# Stepwise substitutions in a minibinder against a Nocardiopsis DUF3291 protein

The target is a DUF3291 domain-containing protein from Nocardiopsis.

Target sequence: MPFLAQRRHDTVRRTPRRRPNPVGEGGSALRAGWPVLVEARVLRGDRRHLGAFAAALRERARRDPGHLEEVHFLDEGERVRLVSLWRSPGGLRSFVEAAHRDVLAFRAASGAFPEVERTLWWSAAGTPVPPGEAGERAAWLRAHGPGARAFTLSSPVPPPA

Starting binder sequence: MIKIILDNGKLTIDASNVPGLQSAEFEVEVSEDSVKLKGTIKVNNSEIEIDIDVEVPDGTAVEPYDLPPPIIILITRKSKKTVEIEIAFL

Backbone model:
């Protein structure tokens, strides 16, 4: 494992973190029709280690308070596809930050970083995610950049009214 | 992934495997016990500014960066005049 750098008297500067979008973070219960963030995630990498990496991410998501539900999971060896529901982009971002240790463990085991492609869109609680919707939204994002149909953590879109 | 190598004053940047990358510019300084990395990455119409100065003994180091998109900055090799850096997008 690589040795992590020791900080000295806060000599490391970080650009300010974007504040999480609180929309979609309801009270104690998720109501039908309430906005939920859909995340389609495609992982690629060394097939000898990708399954363990995906399993680590799924376990972390299960414990994460921003995670609502795993809708689809497909392990194809060198590619893993997941679709999950999250309360907010801020909650998902916190999960991704916490998961950097899993990414580093994968790199240590396989010799390379995994490829992670993430596509986000808003939906309503109780609305199914049809098979193929993730692929359509990812293609739209690649063709047009972030917008109302699909976006990224770097360019979040507010939920529809 | 972006790979950056500074070796005796020669800076090499390989950004060929970053989907949606529009530009990437970096300045790297290495000293006996520290690494400074400054740069700007434009990806998918978003701009990321990096400005880190970390105490790094010889070896490797990690500095997670939590700005959109979330990135990991890994120092994979470091000596007095050499540093290798990998930047992964998540």

Every structure and binding outcome here comes from a computed prediction, not a measurement.

## Step 1: L90R

The starting design is the first reference. Its last residue, L90, rests against target V96 and V103 and forms a backbone hydrogen bond to target R118. With L90R, the binder is predicted to hold the target less firmly, so the reference stays.

The variant cannot be placed reliably on the target. A plausible reason for the loss is that charged arginine suits a pair of nonpolar valines less well than leucine does.

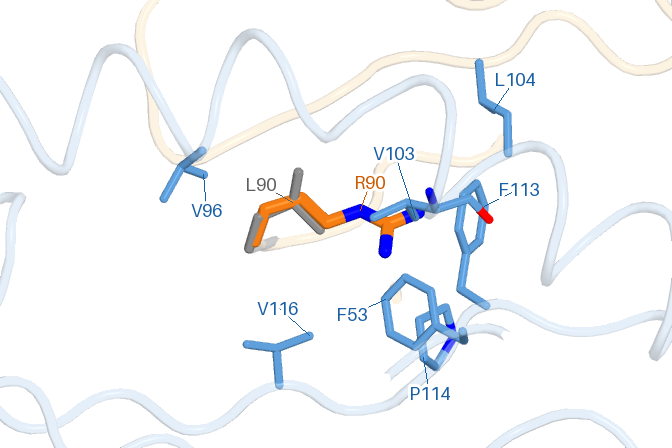
L90R laid onto the earlier pose, with the old side chain gray, the new one orange and target residues, including V96 and V103, blue. Each close-up shows one of several predicted models, with close polar atoms joined by dashes; some don't hold up in repeat predictions, and the text doesn't count them.

## Step 2: D51Y and V54F

Binder D51 and V54 lie in strand 5, and neither keeps up a contact with the target. Together, D51Y and V54F move predicted binding in no clear direction, and neither is kept.

Y51 finds no lasting partner, F54 only grazes target H9, and binder I72 loses its packing against target L104. The added rings probably bury too little surface to help.

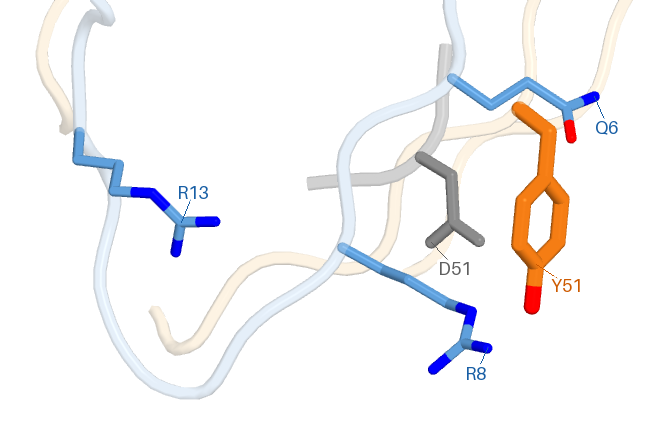
D51Y, shown with target Q6, R8 and R13.

## Step 3: E86H

In strand 8, binder E86 forms a salt bridge with target R107 and lies against target F113. With E86H, the modelled binder may well bind far less avidly. The reference keeps E86.

No trustworthy pose emerges, so the new contacts are unknown. Histidine is mostly uncharged at neutral pH, which makes loss of the charge pair the likely cause.

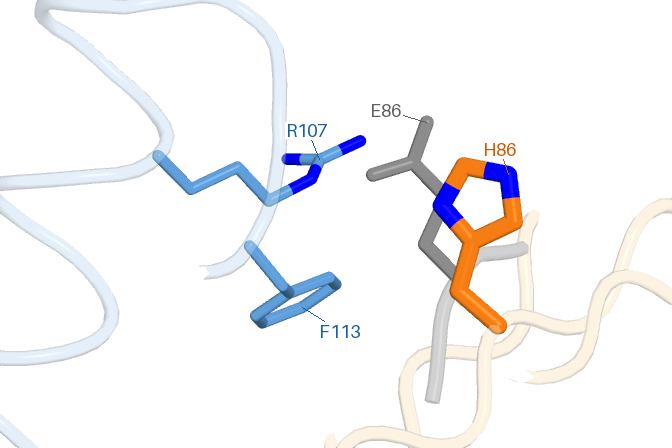
E86H, shown with target R107 and F113.

## Step 4: G59E and E63Y

Binder G59, in strand 6, has no stable target contact, while loop residue E63 just brushes target V12. In silico, G59E with E63Y should raise affinity. This variant becomes the reference.

The binder shifts, and Y63 settles against target H100 and L104, while E59 gains no steady partner. A ring covering this helical surface is the likelier source of the gain, although the substitutions are not tested separately.

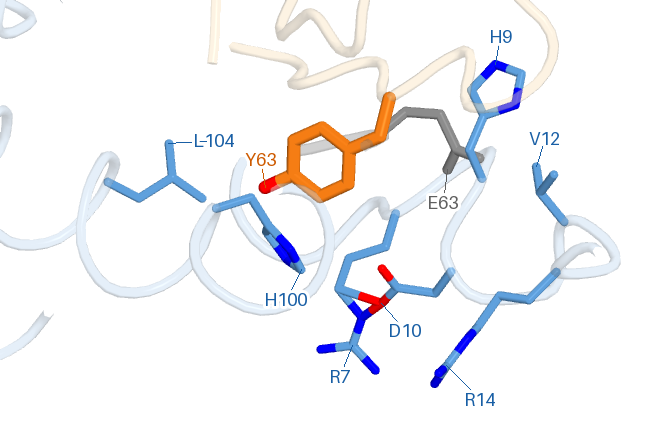
E63Y, shown with target residues including V12, H100 and L104.

## Step 5: N44S and P64T

Both positions lie in binder loops. In the reference, N44 leans on target P146 and P64 has no persistent contact. N44S with P64T is a predicted loss for binding, and the pair is dropped.

In the altered pose, S44 loses that contact, T64 only skims target R7, and binder Y63 comes off target H100. Lost packing may explain the result, but either substitution could be responsible.

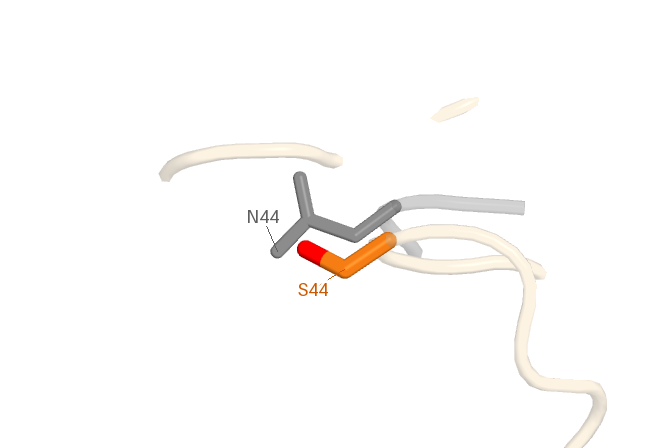
N44S, with the old binder laid onto the new pose and no target residue near enough to draw.

## Step 6: L67D and P69E

In a binder loop, L67 makes a backbone hydrogen bond to target R93, and P69 sits against target S154. With L67D and P69E, the binder is expected to grip the target more firmly. Both enter the reference.

The pose moves, but D67 keeps the backbone bond. E69 adds a hydrogen bond to target S154 while still packing there, and binder Y65 now meets target R13. The new bond, or negative charge near target R93, may help, though neither substitution can take sole credit.

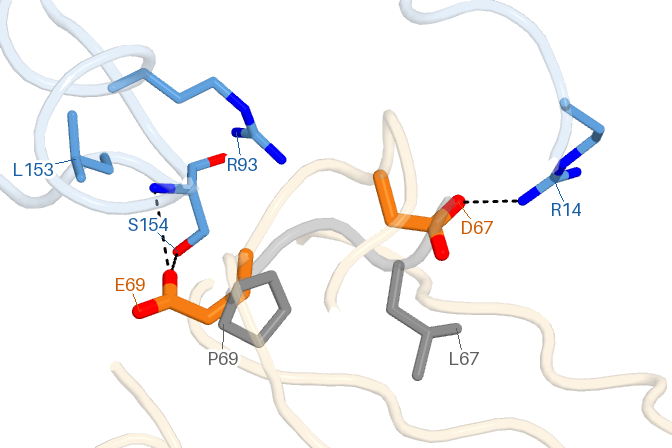
P69E and L67D, shown with target R14, R93, L153 and S154.

## Step 7: Y65K

Binder loop residue Y65 lies against target R13. For Y65K, the direction of predicted binding is upward, and the variant becomes the reference.

The binder repositions, and K65 has no regular partner on the target. The contacts do not explain the gain, but they suggest that the tyrosine's packing is dispensable.

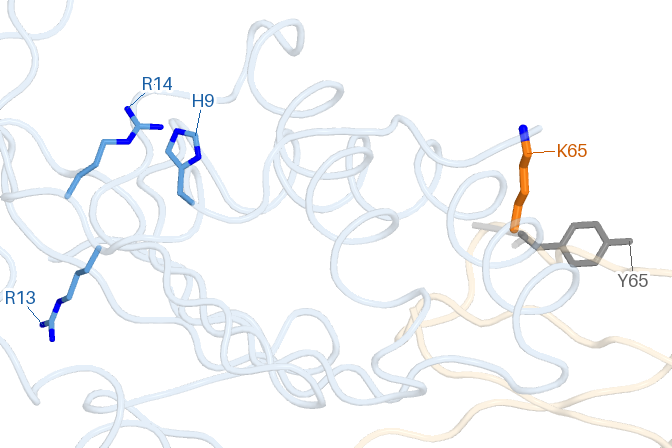
Y65K, shown with target H9, R13 and R14.

## Step 8: N44D

Binder N44 now nestles against target P146 and T152 and makes a backbone hydrogen bond to target S155. With N44D, the prediction is that the binder may well bind less avidly. N44 stays.

The pose changes, and D44 retains only the contact with target P146. Aspartate is close to asparagine in size, so its charge probably fits this target loop less well than a neutral amide.

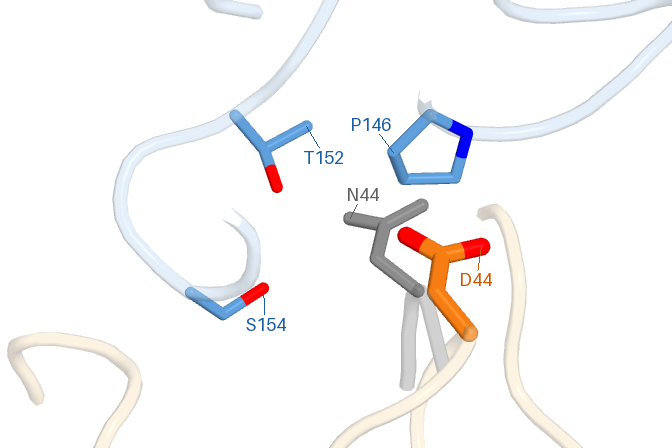
N44D, shown with target P146, T152 and S154.

## Step 9: E69N and A88M

Binder E69 packs against and hydrogen-bonds to target S154, including its backbone. A88, in binder strand 8, touches target F113. In silico, E69N with A88M should lower affinity sharply, so the reference is unchanged.

N69 still hydrogen-bonds to target S154, and M88 reaches target V103, F113, P114 and V116. As the pose shifts, binder L90 gains packing with target V96, but binder N44, P68 and P70 lose theirs with target T152, S154 and R93, respectively. The larger methionine may push the binder out of place, the lost charge at 69 may matter, or both.

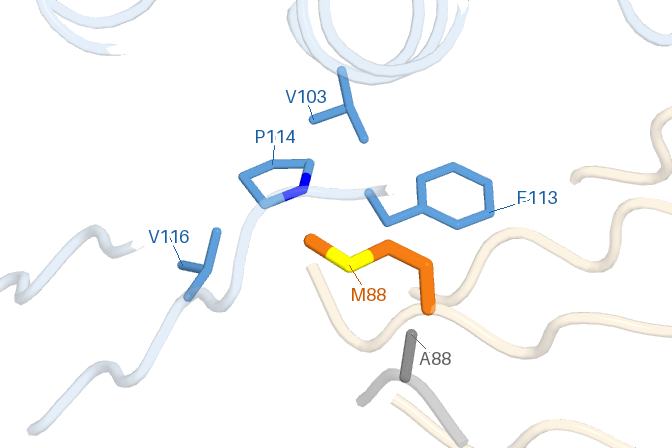
A88M, shown with target V103, F113, P114 and V116.

## Step 10: V43K and D67L

Binder V43, in strand 4, lightly touches target S154, and D67 has its backbone bond to target R93. V43K with D67L, which restores the starting leucine, is a computed gain for binding. Both are carried forward.

Contacts at these two positions are unchanged. Elsewhere, binder P70 gains packing with target E97, while binder S46 loses a hydrogen bond to the backbone of target S154, and E69 loses its bond and packing with that serine. These changes give no clear reason for the gain.

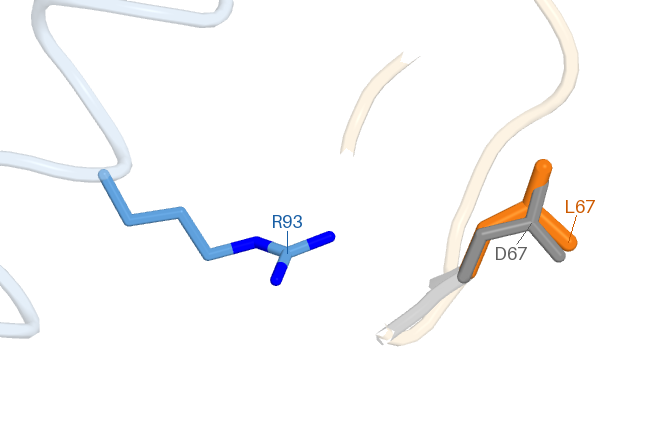
D67L, shown with target R93.

## Step 11: Y63V

Binder Y63 now spans target E97 and H100. With Y63V, the binder is predicted to hold on less firmly, and the tyrosine is retained.

V63 reaches only target H100, and binder N44 loses its contacts with target P146, T152 and S155. Valine may be too small to keep the binder well seated against the helix.

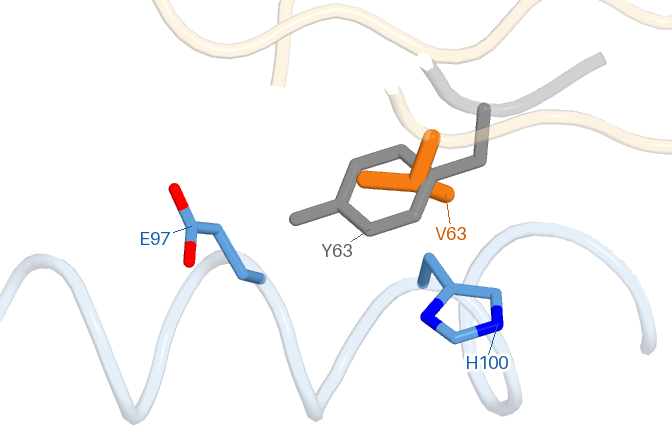
Y63V, shown with target E97 and H100.

## Step 12: P68E and E69D

Binder loop residue P68 makes a backbone hydrogen bond to target R93, while E69 has only glancing contact with target R93 and S154. For P68E with E69D, predicted binding points downward. Neither is adopted.

In a shifted pose, E68 keeps the backbone bond, D69 rests on target S154, and binder Y63 gains a hydrogen bond to the backbone of target E97. These contacts do not account for the loss. Removing proline may loosen the loop, or the shorter acid may place its charge less well.

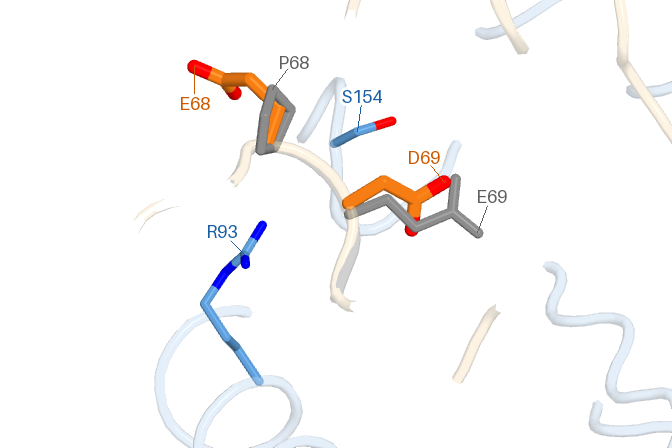
P68E and E69D, shown with target R93 and S154 and the old binder laid onto the new pose.

## Step 13: E69L

Binder E69, which only brushes target R93 and S154, now changes alone. With E69L, the modelled binder may well bind much less avidly. The reference keeps glutamate.

L69 makes the same faint contacts, but binder S46 loses its hydrogen bond to target S154, and binder P70 parts from target E97. Glutamate may offer a longer-range attraction to target R93, or help position the loop, in a way that leucine cannot.

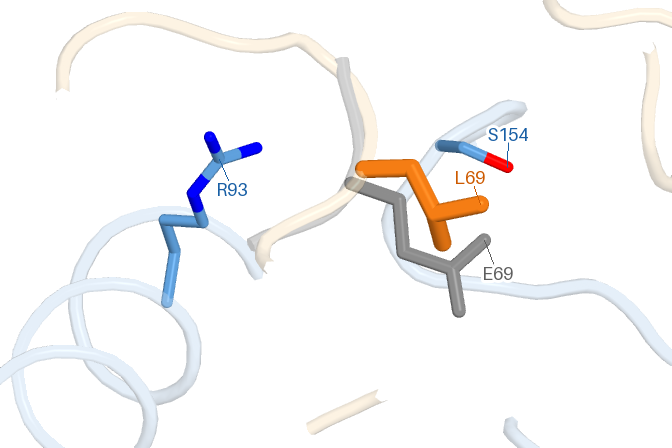
E69L, shown with target R93 and S154.

## Step 14: S23G

Binder S23, in strand 3, makes no sustained contact with the target. In silico, S23G should leave affinity about the same, and it is not kept.

G23 is equally uninvolved, so the position is probably too remote for this change to matter.

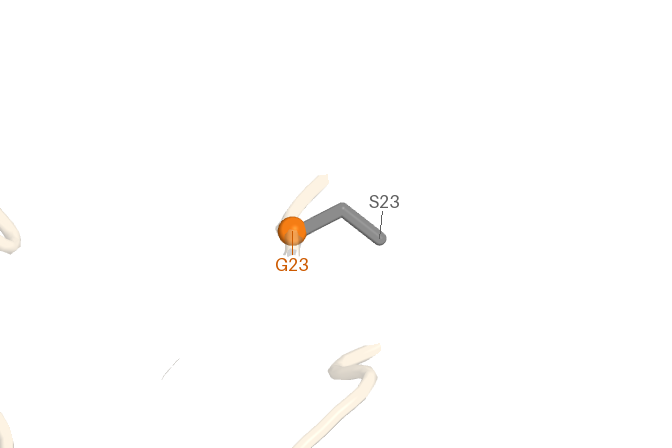
S23G, with the old binder laid onto the new pose and no target residue within drawing range.

## Step 15: Y63I

Binder Y63 still lies across target E97 and H100. Y63I is predicted to be roughly binding-neutral, so the reference stands.

Like valine, I63 contacts only target H100, but this time the contacts of binder N44 survive. Isoleucine's extra bulk may be enough, which suggests that an aromatic ring is not essential.

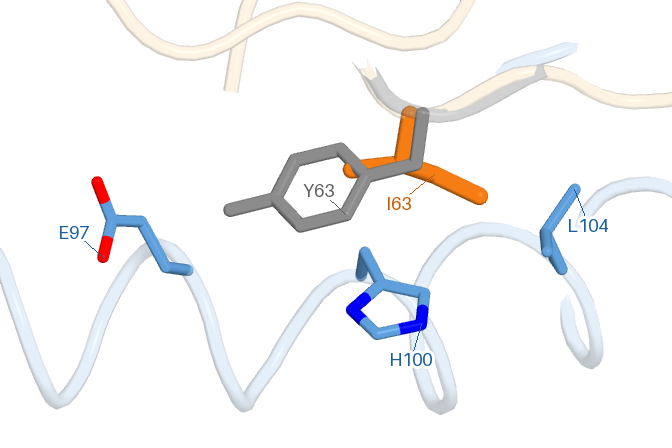
Y63I, shown with target E97, H100 and L104.

## The final design and what the target favors

The best design is the reference from step 10, which is predicted to bind far better than the start and has a confidently modelled interface. It carries V43K, G59E, E63Y, Y65K and P69E.

Final binder sequence: MIKIILDNGKLTIDASNVPGLQSAEFEVEVSEDSVKLKGTIKKNNSEIEIDIDVEVPDETAVYPKDLPEPIIILITRKSKKTVEIEIAFL

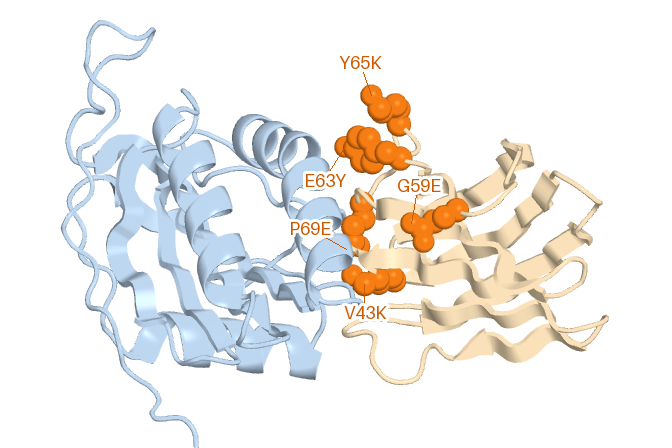
The final complex, with the target pale blue, the binder pale orange and side chains that differ from the start as orange spheres.

The predictions favor a nonpolar binder face, formed by A61, I72, L74, A88 and L90, over target H100, V103, L104 and F113. Beside it, they favor glutamate at binder position 86 to pair with target R107. Of the nonpolar positions, only 90 is tested alone, and there leucine outranks arginine.

In the binder's loops, the predictions favor neutral asparagine at 44 against target P146 and T152, a bulky tyrosine or isoleucine at 63 against target H100, lysine over tyrosine at 65, and glutamate at 69 despite its slight contacts. Binder L67 and P68 hold target R93 through backbone bonds and P70 meets target E97, while binder N17 and S46 hydrogen-bond to target E115 and S154.

The predictions argue most strongly against histidine at binder position 86 and leucine at 69, and also against aspartate at 44, valine at 63 and arginine at 90. E69N with A88M, N44S with P64T, and P68E with E69D are disfavored as pairs, the first strongly, with each member's share unresolved.